The target is a bacterial lipocalin-like domain-containing protein.

Target sequence: MNKSEKAVLGAWRITDMEVWDADYFDSEVPAHITLRDDLTGAFQFGLVQGDIDARVGGVGGVALVEFSWSGFDENDPMSGRGWLEVTGDQAQGRIFIHLGDDSAFTAVRAG

Starting nanobody, numbered sequentially along the chain: EVQLVESGGGVVQPGGSLRLSCAASGSDSSFDISAWYRQAPGKQRELVALIEANGKTNSADSVKGRFTISRVNAKDTVYLQMNSLRPEDTALYYCYMIEFEGGDSNHYWGQGTLVTVSS

Predicted structure:
């Protein structure tokens, strides 16, 4: 596992989203993204939750995670893609819902 | 096995105060995020306040300035100080804690403690 991959692993607390405020994105659980060492993971914000399949790249000390996901909005099956750009303990990215909304987000390392 | 036990709920007049407590048992590790959620009759569950392991807190706009989440040195105990209570704060209040480990998450919920604000 290379340095960029090691830098993105663990948990990320989502602190802000473009489309939704905290009343929504923390409504079920505190919004978060997790990545395992096999680059699978999960996220949840509000009622939207998904399983992540990620790839990692990046240059110049910035790691870029590009991922697809499959999951649910409450009981409705959903899927999409996204990306997460990591610098130290800070991250920003965007989550896309297939044929639906997309939103930027910011996150901080939680563990 | 981790169990969360809430206490401190009850009936109080508008303008009054209550302090909710949540104790975690069966764990020798710290939690990454602890929170209080509430659900009023006929409404969706909502976040009231959260506290991160580094002590950073966030509260819902509806309770900001009135409710304060805190954690004592023992990381397995979380409090919610509720001041200037209003009838709309009437709800079942749930303690929640999350633990992150190796890219996984473990979620824990208490059974809830009832807060009733009425004259």
């Amino acid at each position: 596992m290379n340095k960029s991959e090691k830098a993105v692993l663990g948990a990320w607390r989502i602190t802000d989203m473009e489309v939704w405020d905290a009343d929504y994105f923390d409504s079920e659980v505190p919004a978060h993204i997790t990545l395992r060492d096999d680059l699978t993971g999960a996220f949840q914000f509000g009622l939207v939750q998904g399983d992540i399949d990620a790839r990692v790249g990046g240059v110049g000390g910035v790691a870029l995670v590009e991922f697809s996901w499959s999951g649910f909005d409450e009981n409705d099956p959903m899927s999409g893609r996204g990306w997460l750009e990591v610098t130290g303990d800070q991250a920003q990215g965007r989550i896309f819902i297939h044929l639906g909304d997309d939103s930027a987000f910011t996150a901080v390392r939680a563990g | 096995e981790v169990q969360l036990v809430e206490s401190g709920g009850g009936v109080v007049q508008p303008g009054g105060s209550l302090r909710l407590s949540c104790a975690a048992s069966g764990s020798d590790s710290s939690f990454d995020i602890s929170a209080w959620y509430r659900q009023a009759p006929g409404k969706q569950r909502e976040l009231v306040a959260l506290i991160e392991a580094n002590g950073k807190t966030n509260s819902a706009d509806s309770v900001k300035g009135r409710f304060t989440i805190s954690r004592v040195n023992a990381k397995d105990t979380v409090y919610l100080q509720m001041n200037s209570l209003r009838p709309e704060d009437t709800a079942l209040y749930y303690c929640y804690m999350i633990e992150f480990e190796g890219g996984d998450s473990n979620h824990y919920w208490g059974q809830g403690t009832l807060v009733t604000v009425s004259s």

Every structure described here, and every gain, loss or lack of change in binding, is a computational estimate rather than a measurement.

The binder is altered by D32→S and S105→N. Its predicted grip on the target is thereby loosened. In CDR1, S32 hydrogen-bonds to the backbone of target A110, which the aspartate only grazed, and in CDR3, N105 settles against target T34. However, binder F100 leaves A110, and binder G103 trades its backbone hydrogen bond to T34 for one to target R36. This rearrangement of CDR3 may offset the new contacts. The starting design remains the parent sequence.

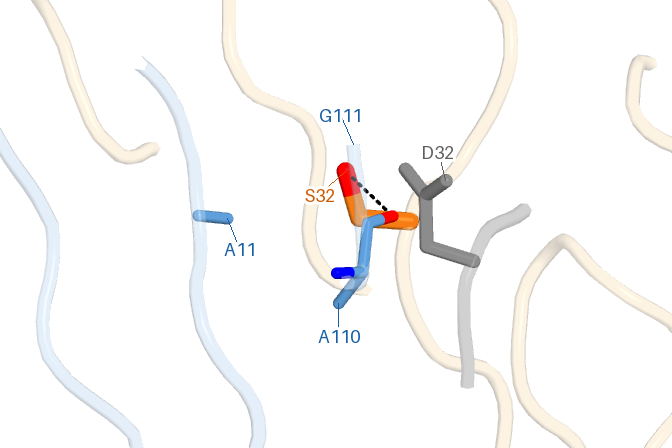
D32→S beside target A11, A110 and G111, with the old side chain gray, the new one orange and target residues blue. Throughout, dashed lines are the polar contacts of just the one model drawn; a bond that most other predictions lack is treated as absent in the text.

When D32→F, F100→M, G103→N and H107→T are applied, predicted binding weakens sharply. The ring of binder F100 lay across target A11, H32, T34 and A110, whereas methionine reaches only G10 and A11. Binder F32 now covers A11 and A110, N103 exchanges the backbone bond to T34 for contact around target R36, and T107 has no lasting partner. Poorer coverage of the target's strands is a possible cause, though no replacement is isolated.

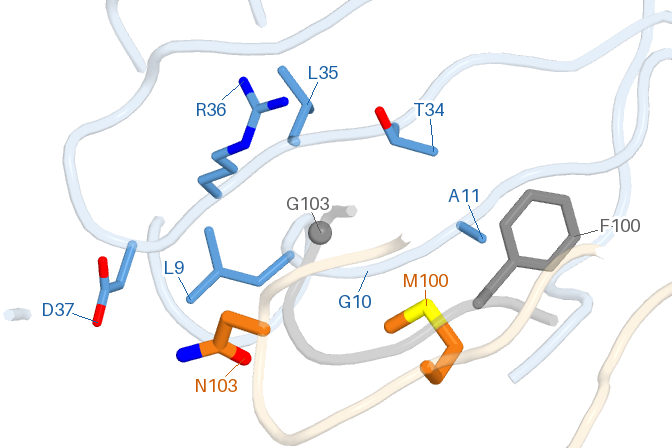
F100→M and G103→N with target G10, A11, T34 and R36.

Introduce E52→L, N58→F, D104→S and S105→N, and the model gives an improvement in binding. The binder gives up the salt bridges from E52 to target R13 and from D104 to target R36. In their place, L52 in CDR2 rests against R13 and target A110, and binder A53 gains a backbone hydrogen bond with A110. F58, S104 and N105 make only light contact. Exposed salt bridges often contribute little because water competes for both charges, so leucine against arginine's aliphatic stem may be the better arrangement. This variant becomes the parent sequence.

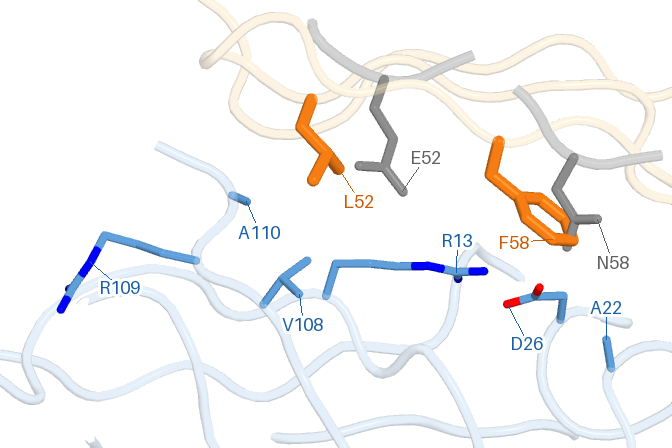
E52→L and N58→F near target R13, V108 and A110.

With L50→F and Y96→F, the binder is predicted to grip the target far worse. Both positions keep their partners: binder 50, in CDR2, meets target R13 and P30, and binder 96, in CDR3, meets the target loop at V29 and P30. Framework residue R45, however, loses its hydrogen bond to the backbone of target E28. Added bulk at 50 or the missing hydroxyl at 96 might disturb how this loop is seated. The parent sequence is retained.

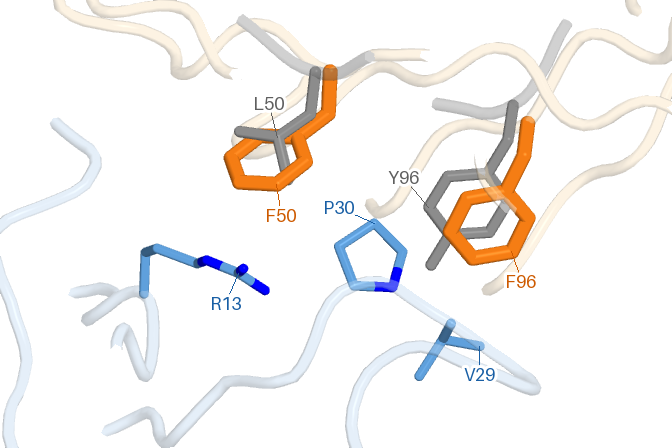
L50→F and Y96→F with target R13, V29 and P30.

From what the model says, combining D32→E, L52→F, Y96→S and G103→S likely diminishes binding greatly. The variant cannot be placed reliably on the target, so its contacts are unknown. Serine removes the ring that lay against target V29 and P30, and phenylalanine enlarges the side chain beside target R13 and A110. Either could be costly, and none of these replacements is kept.

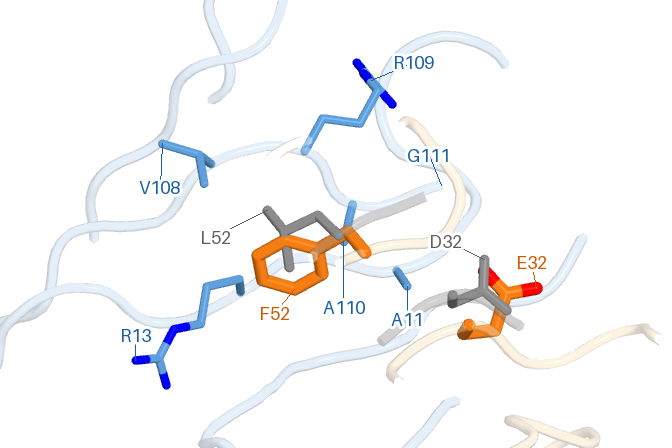
L52→F and D32→E near target A11, R13 and A110.

The variant with I98→T, F100→Y and G103→Y is a much worse predicted binder than the parent sequence. Binder Y100 keeps the phenylalanine's contacts and adds a hydrogen bond to target H32, while Y103 bonds to target D38. T98 loses a faint contact with H32, and binder N54 loses a backbone bond with target A110. These contacts do not readily explain so large a decline. New hydrogen bonds are no guarantee of gain, since polar groups must first shed water.

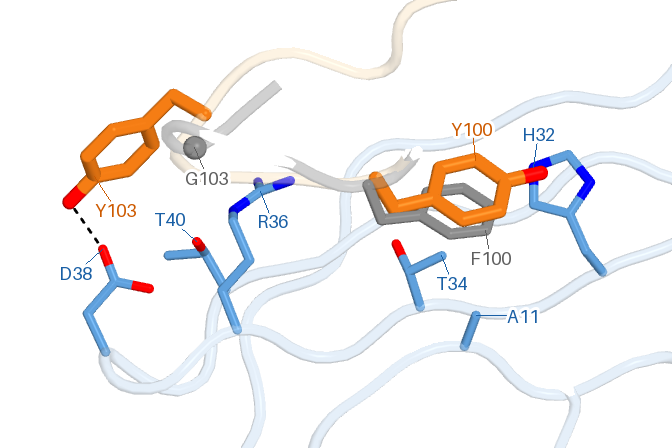
F100→Y and G103→Y with target H32, T34 and D38.

The binder is next altered by D32→S, L50→I and G103→S. Its modelled grip is thereby tightened. Binder I50 keeps target P30 but releases R13, against which binder F58 now lies. S32 has only light contact around target A110, binder I33 gains contact there, and S103 brushes target R36 as glycine did. Isoleucine branches closer to the backbone than leucine and may leave R13 better placed for F58. The variant becomes the parent sequence. It contains both replacements of the first variant, which suggests that their effect depends on their surroundings.

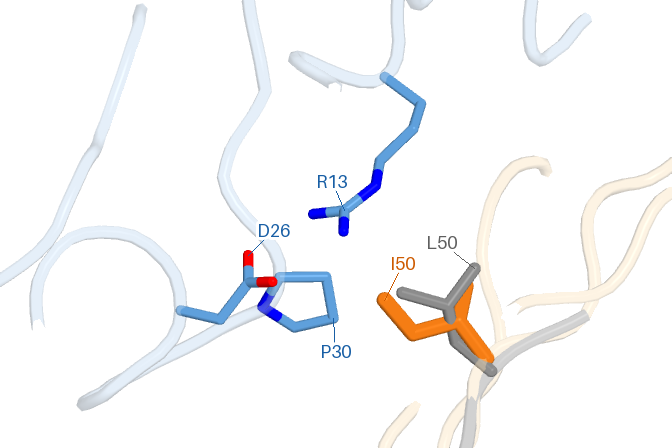
L50→I with target R13, D26 and P30.

When I33→L, I50→L, G102→Y and S103→G are applied, binding is expected to weaken greatly. In CDR1, L33 keeps target R13 and P30 but loses A110. Binder L50 moves from P30 to R13, and F58 loses its hold on that arginine. In CDR3, Y102 reaches target D37, while G103 stays marginal. Leucine and isoleucine are isomers, so any cost at 33 and 50 probably reflects shape. The parent sequence stands.

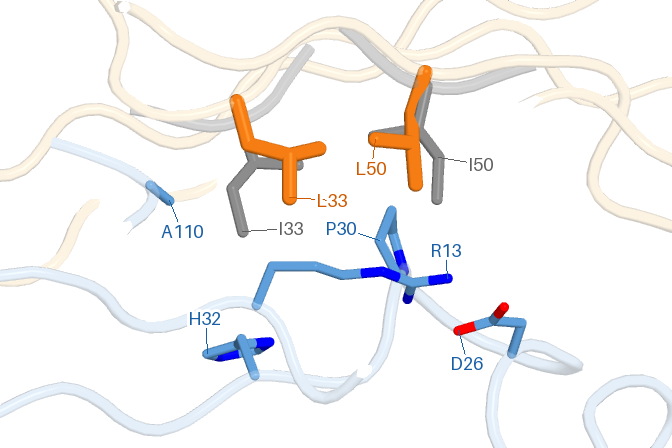
I33→L and I50→L with target R13, P30 and A110.

Introduce L52→V, Y96→F, F100→W and G102→V, and the prediction is a decline in binding. The shorter V52 still meets target A110 but no longer reaches R13. Binder F100, which in this parent's model lies along target G10, T34, L35 and R36, keeps only G10 and T34 as tryptophan. F96 preserves the tyrosine's contacts, and V102 touches target D37. The lost coverage at 52 and 100 may be responsible.

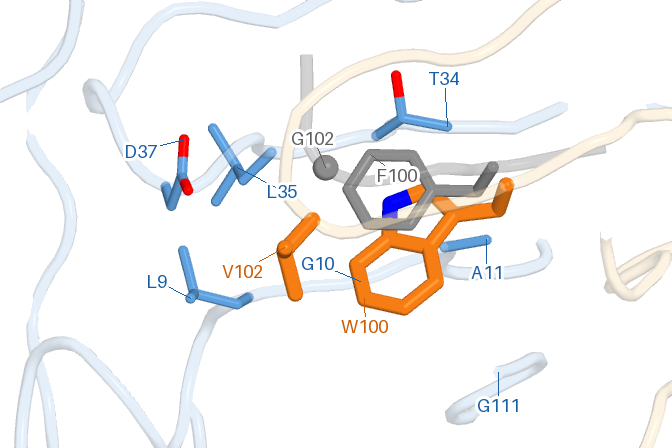
F100→W and G102→V with target G10, T34, L35 and D37.

With I50→L and N105→A, the binder should grip the target worse. Once again L50 turns from target P30 to R13, and binder F58 loses R13, consistent with the two side chains competing for it. Alanine also removes the hydrogen bond and close contact between binder N105 and target T34. Either loss could matter, and both parent residues stay.

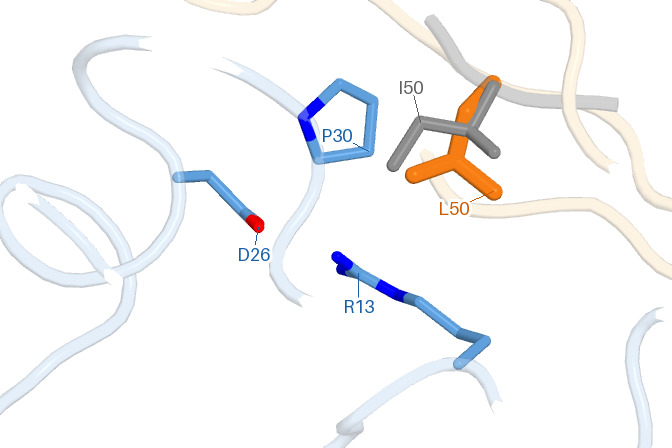
I50→L with target R13, D26 and P30.

From what the model says, the combination of S30→D, S34→A and I98→D likely has little effect on binding. Binder positions 30 and 34, in CDR1, have no persistent target contact before or after. D98 gives up the isoleucine's contact with target H32, and binder N105 fits less closely against target T34. The contact from position 98 therefore appears dispensable. The parent sequence is unchanged.

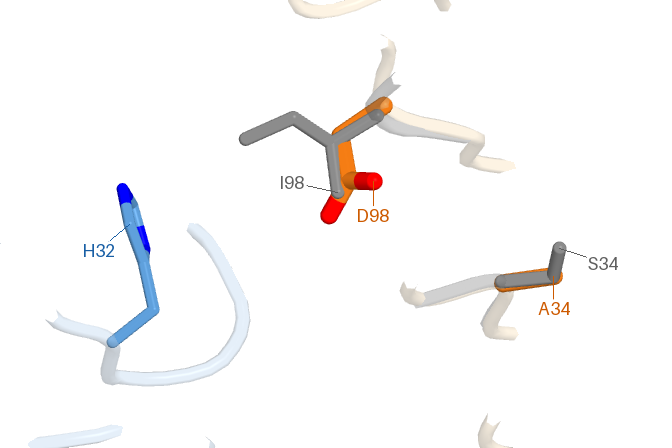
I98→D and S34→A with target H32.

The variant with S32→D, A53→I and F100→Y is a worse predicted binder than the parent sequence. Binder D32 leans on target A11, and Y100 leaves target T34 while hydrogen-bonding to the backbone of L35 and D37. In CDR2, A53 had a backbone hydrogen bond with target A110, but I53 only skims A110 and G111. A branched side chain may hold the two backbones apart, although the other replacements could share the cost.

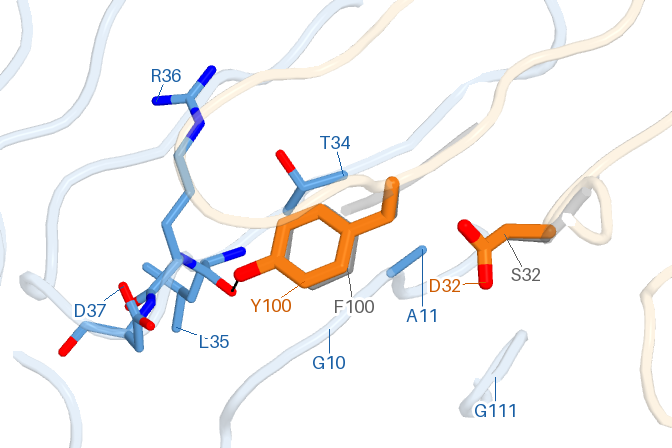
F100→Y and S32→D with target A11, T34, L35 and D37.

The binder is altered by F58→L and S103→G. Its computed grip is thereby loosened. The ring of binder F58 spanned target R13 and T15, whereas leucine scarcely reaches R13. G103 gains a backbone hydrogen bond to target R36, yet the variant is not kept. An aromatic face offers arginine a broad surface and possible cation–π attraction, which leucine cannot reproduce.

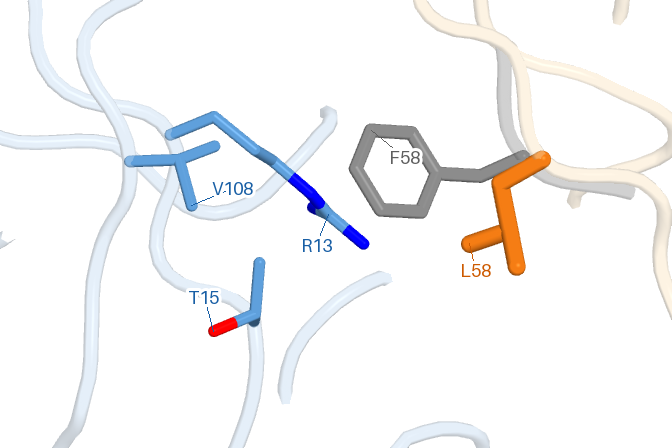
F58→L with target R13, T15 and V108.

When F100→Q, S104→F and H107→N are applied, predicted binding persists about unchanged. Binder Q100 keeps target G10 but loses T34, L35 and R36. F104 only grazes R36, as serine did, and N107 loses a faint contact with target H32. The contacts do not explain this tolerance, which suggests that a ring at 100 is not indispensable. The parent sequence is retained.

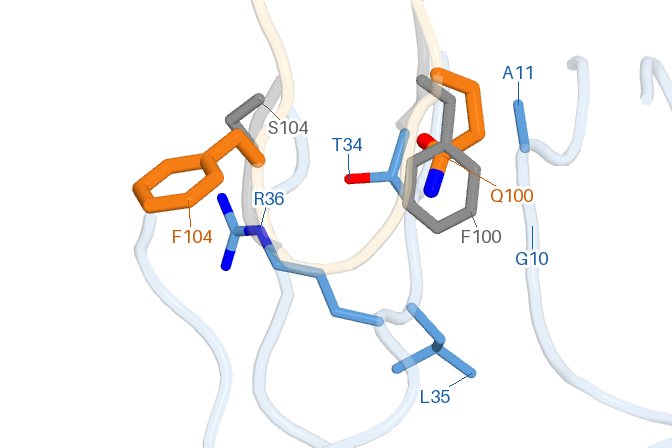
F100→Q and S104→F with target G10, T34 and R36.

Introduce I98→P and S104→K, and the model gives an improvement in binding. Neither new side chain engages the target closely: P98 drops the contact with target H32, and K104 only brushes target R36. Binder F100 moves from target G10 to H32, while N105 releases T34, hydrogen bond included. Proline restricts the backbone and may hold CDR3 in a favorable shape, though the lysine's share cannot be separated. This variant becomes the parent sequence.

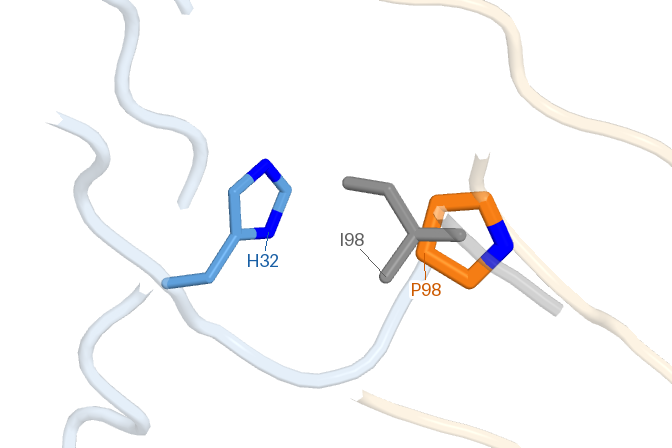
I98→P beside target H32.

With I33→L, L52→Y and F100→S, the binder is predicted to grip the target far worse. Binder L33 again loses target A110, and S100 abandons target A11, H32 and T34. Y52 still meets R13 and A110, but the whole binder shifts, gaining hydrogen bonds to the target backbone at S27 and R109 while F58 slips off T15. A bulkier residue at 52 and a much smaller one at 100 may together unseat it.

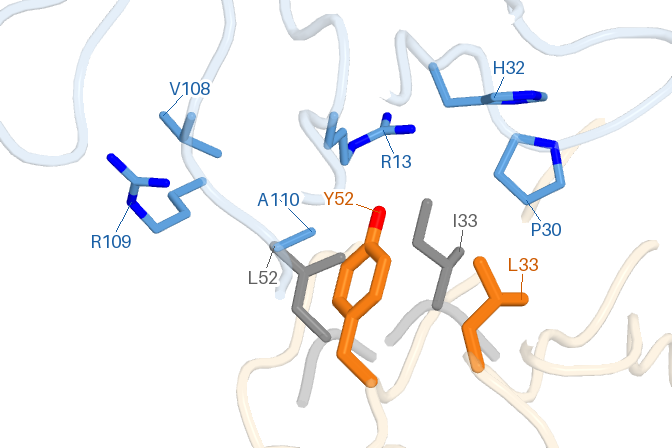
L52→Y and I33→L with target R13, P30 and A110.

From what the model says, pairing S32→A with Y96→L likely diminishes binding. Binder A32 rests against target A110 just as serine did. L96 keeps target V29 but loses P30, and binder R45 again loses its hydrogen bond to the backbone of target E28, although some contacts form elsewhere. Aromatic rings stack well on proline, so the missing tyrosine is the likelier cause. The parent sequence stands.

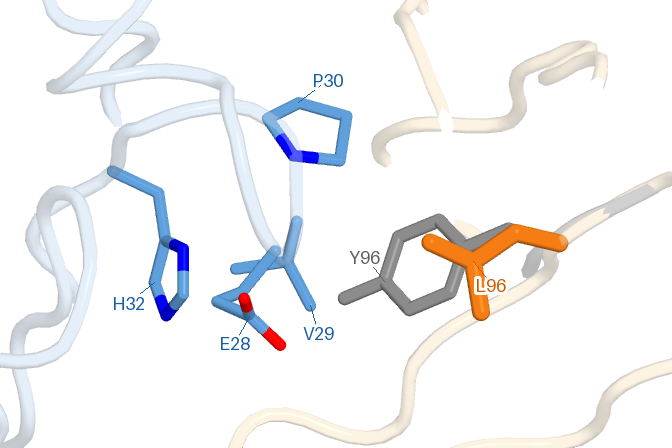
Y96→L with target E28, V29 and P30.

The variant with I50→L, L52→E, F58→T and K104→D is a much worse predicted binder than the parent sequence. Binder E52 touches target R13 without recovering its salt bridge and loses A110. T58 relinquishes target T15 and most of its contact with R13. L50 stays on target P30, D104 forms no salt bridge with target R36, and N105 regains its bond to T34. Placing acids near these arginines seems a poor substitute for nonpolar coverage.

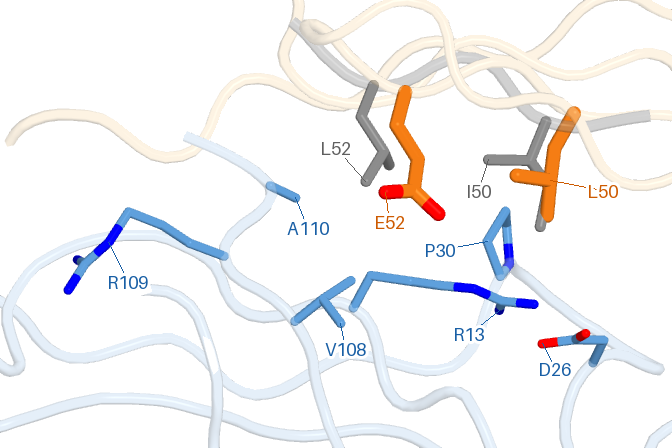
L52→E and I50→L with target R13, P30 and A110.

The binder is altered by I50→F, N54→L and G102→I. Its predicted grip is thereby greatly loosened, and no dependable arrangement of the complex emerges. In the parent, I50 sits against target P30, N54 lies near target R109 and A110, and G102 near R36. Phenylalanine at 50 accompanied a large decline before, so crowding beside P30 is plausible, as is lost flexibility at 102. The replacements are not kept.

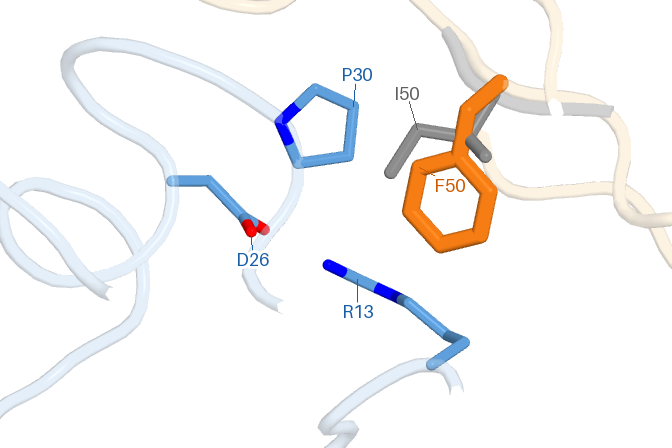
I50→F laid onto the parent's pose, with target R13, D26 and P30.

The best design is the parent sequence established by I98→P and S104→K. It is predicted to bind far better than the starting nanobody, with a confidently modelled interface, and carries D32→S, L50→I, E52→L, N58→F, I98→P, G103→S, D104→K and S105→N.

Final sequence: EVQLVESGGGVVQPGGSLRLSCAASGSDSSFSISAWYRQAPGKQRELVAIILANGKTFSADSVKGRFTISRVNAKDTVYLQMNSLRPEDTALYYCYMPEFEGSKNNHYWGQGTLVTVSS

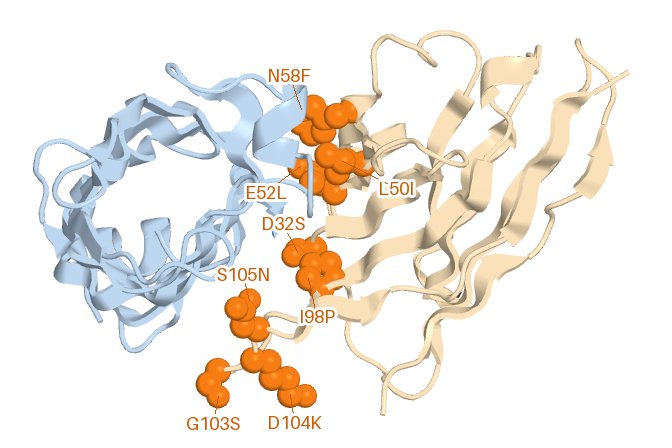
The final complex, with the target pale blue, the binder pale orange and side chains that differ from the start as orange spheres.

The predictions favor a binder that holds the target's D26–P30 segment and covers the neighboring strands with well-fitted nonpolar side chains. Binder Y37 hydrogen-bonds to the backbone of target D26 and V29, R45 pairs with E28, and L47 rests on D26, although these framework residues were never varied. Target P30 is best served by tyrosine at binder position 96 and isoleucine at 33 and 50. Around target R13, T15 and A110, the preferred set is leucine at 52, phenylalanine at 58 and small residues at 32 and 53. Binder F100 covers target A11, H32 and T34, with proline at 98 possibly shaping the loop, though glutamine at 100 was tolerated in one combination.

The predictions disfavor aromatic bulk at binder positions 50 and 52, leucine at 33 or 50, any tested replacement of Y96, and large or branched residues in place of G102. They also give little reason to pursue salt bridges to target R13 and R36 at the expense of fit. Because every variant combines replacements, these preferences are inferences, strongest where the same pattern recurs.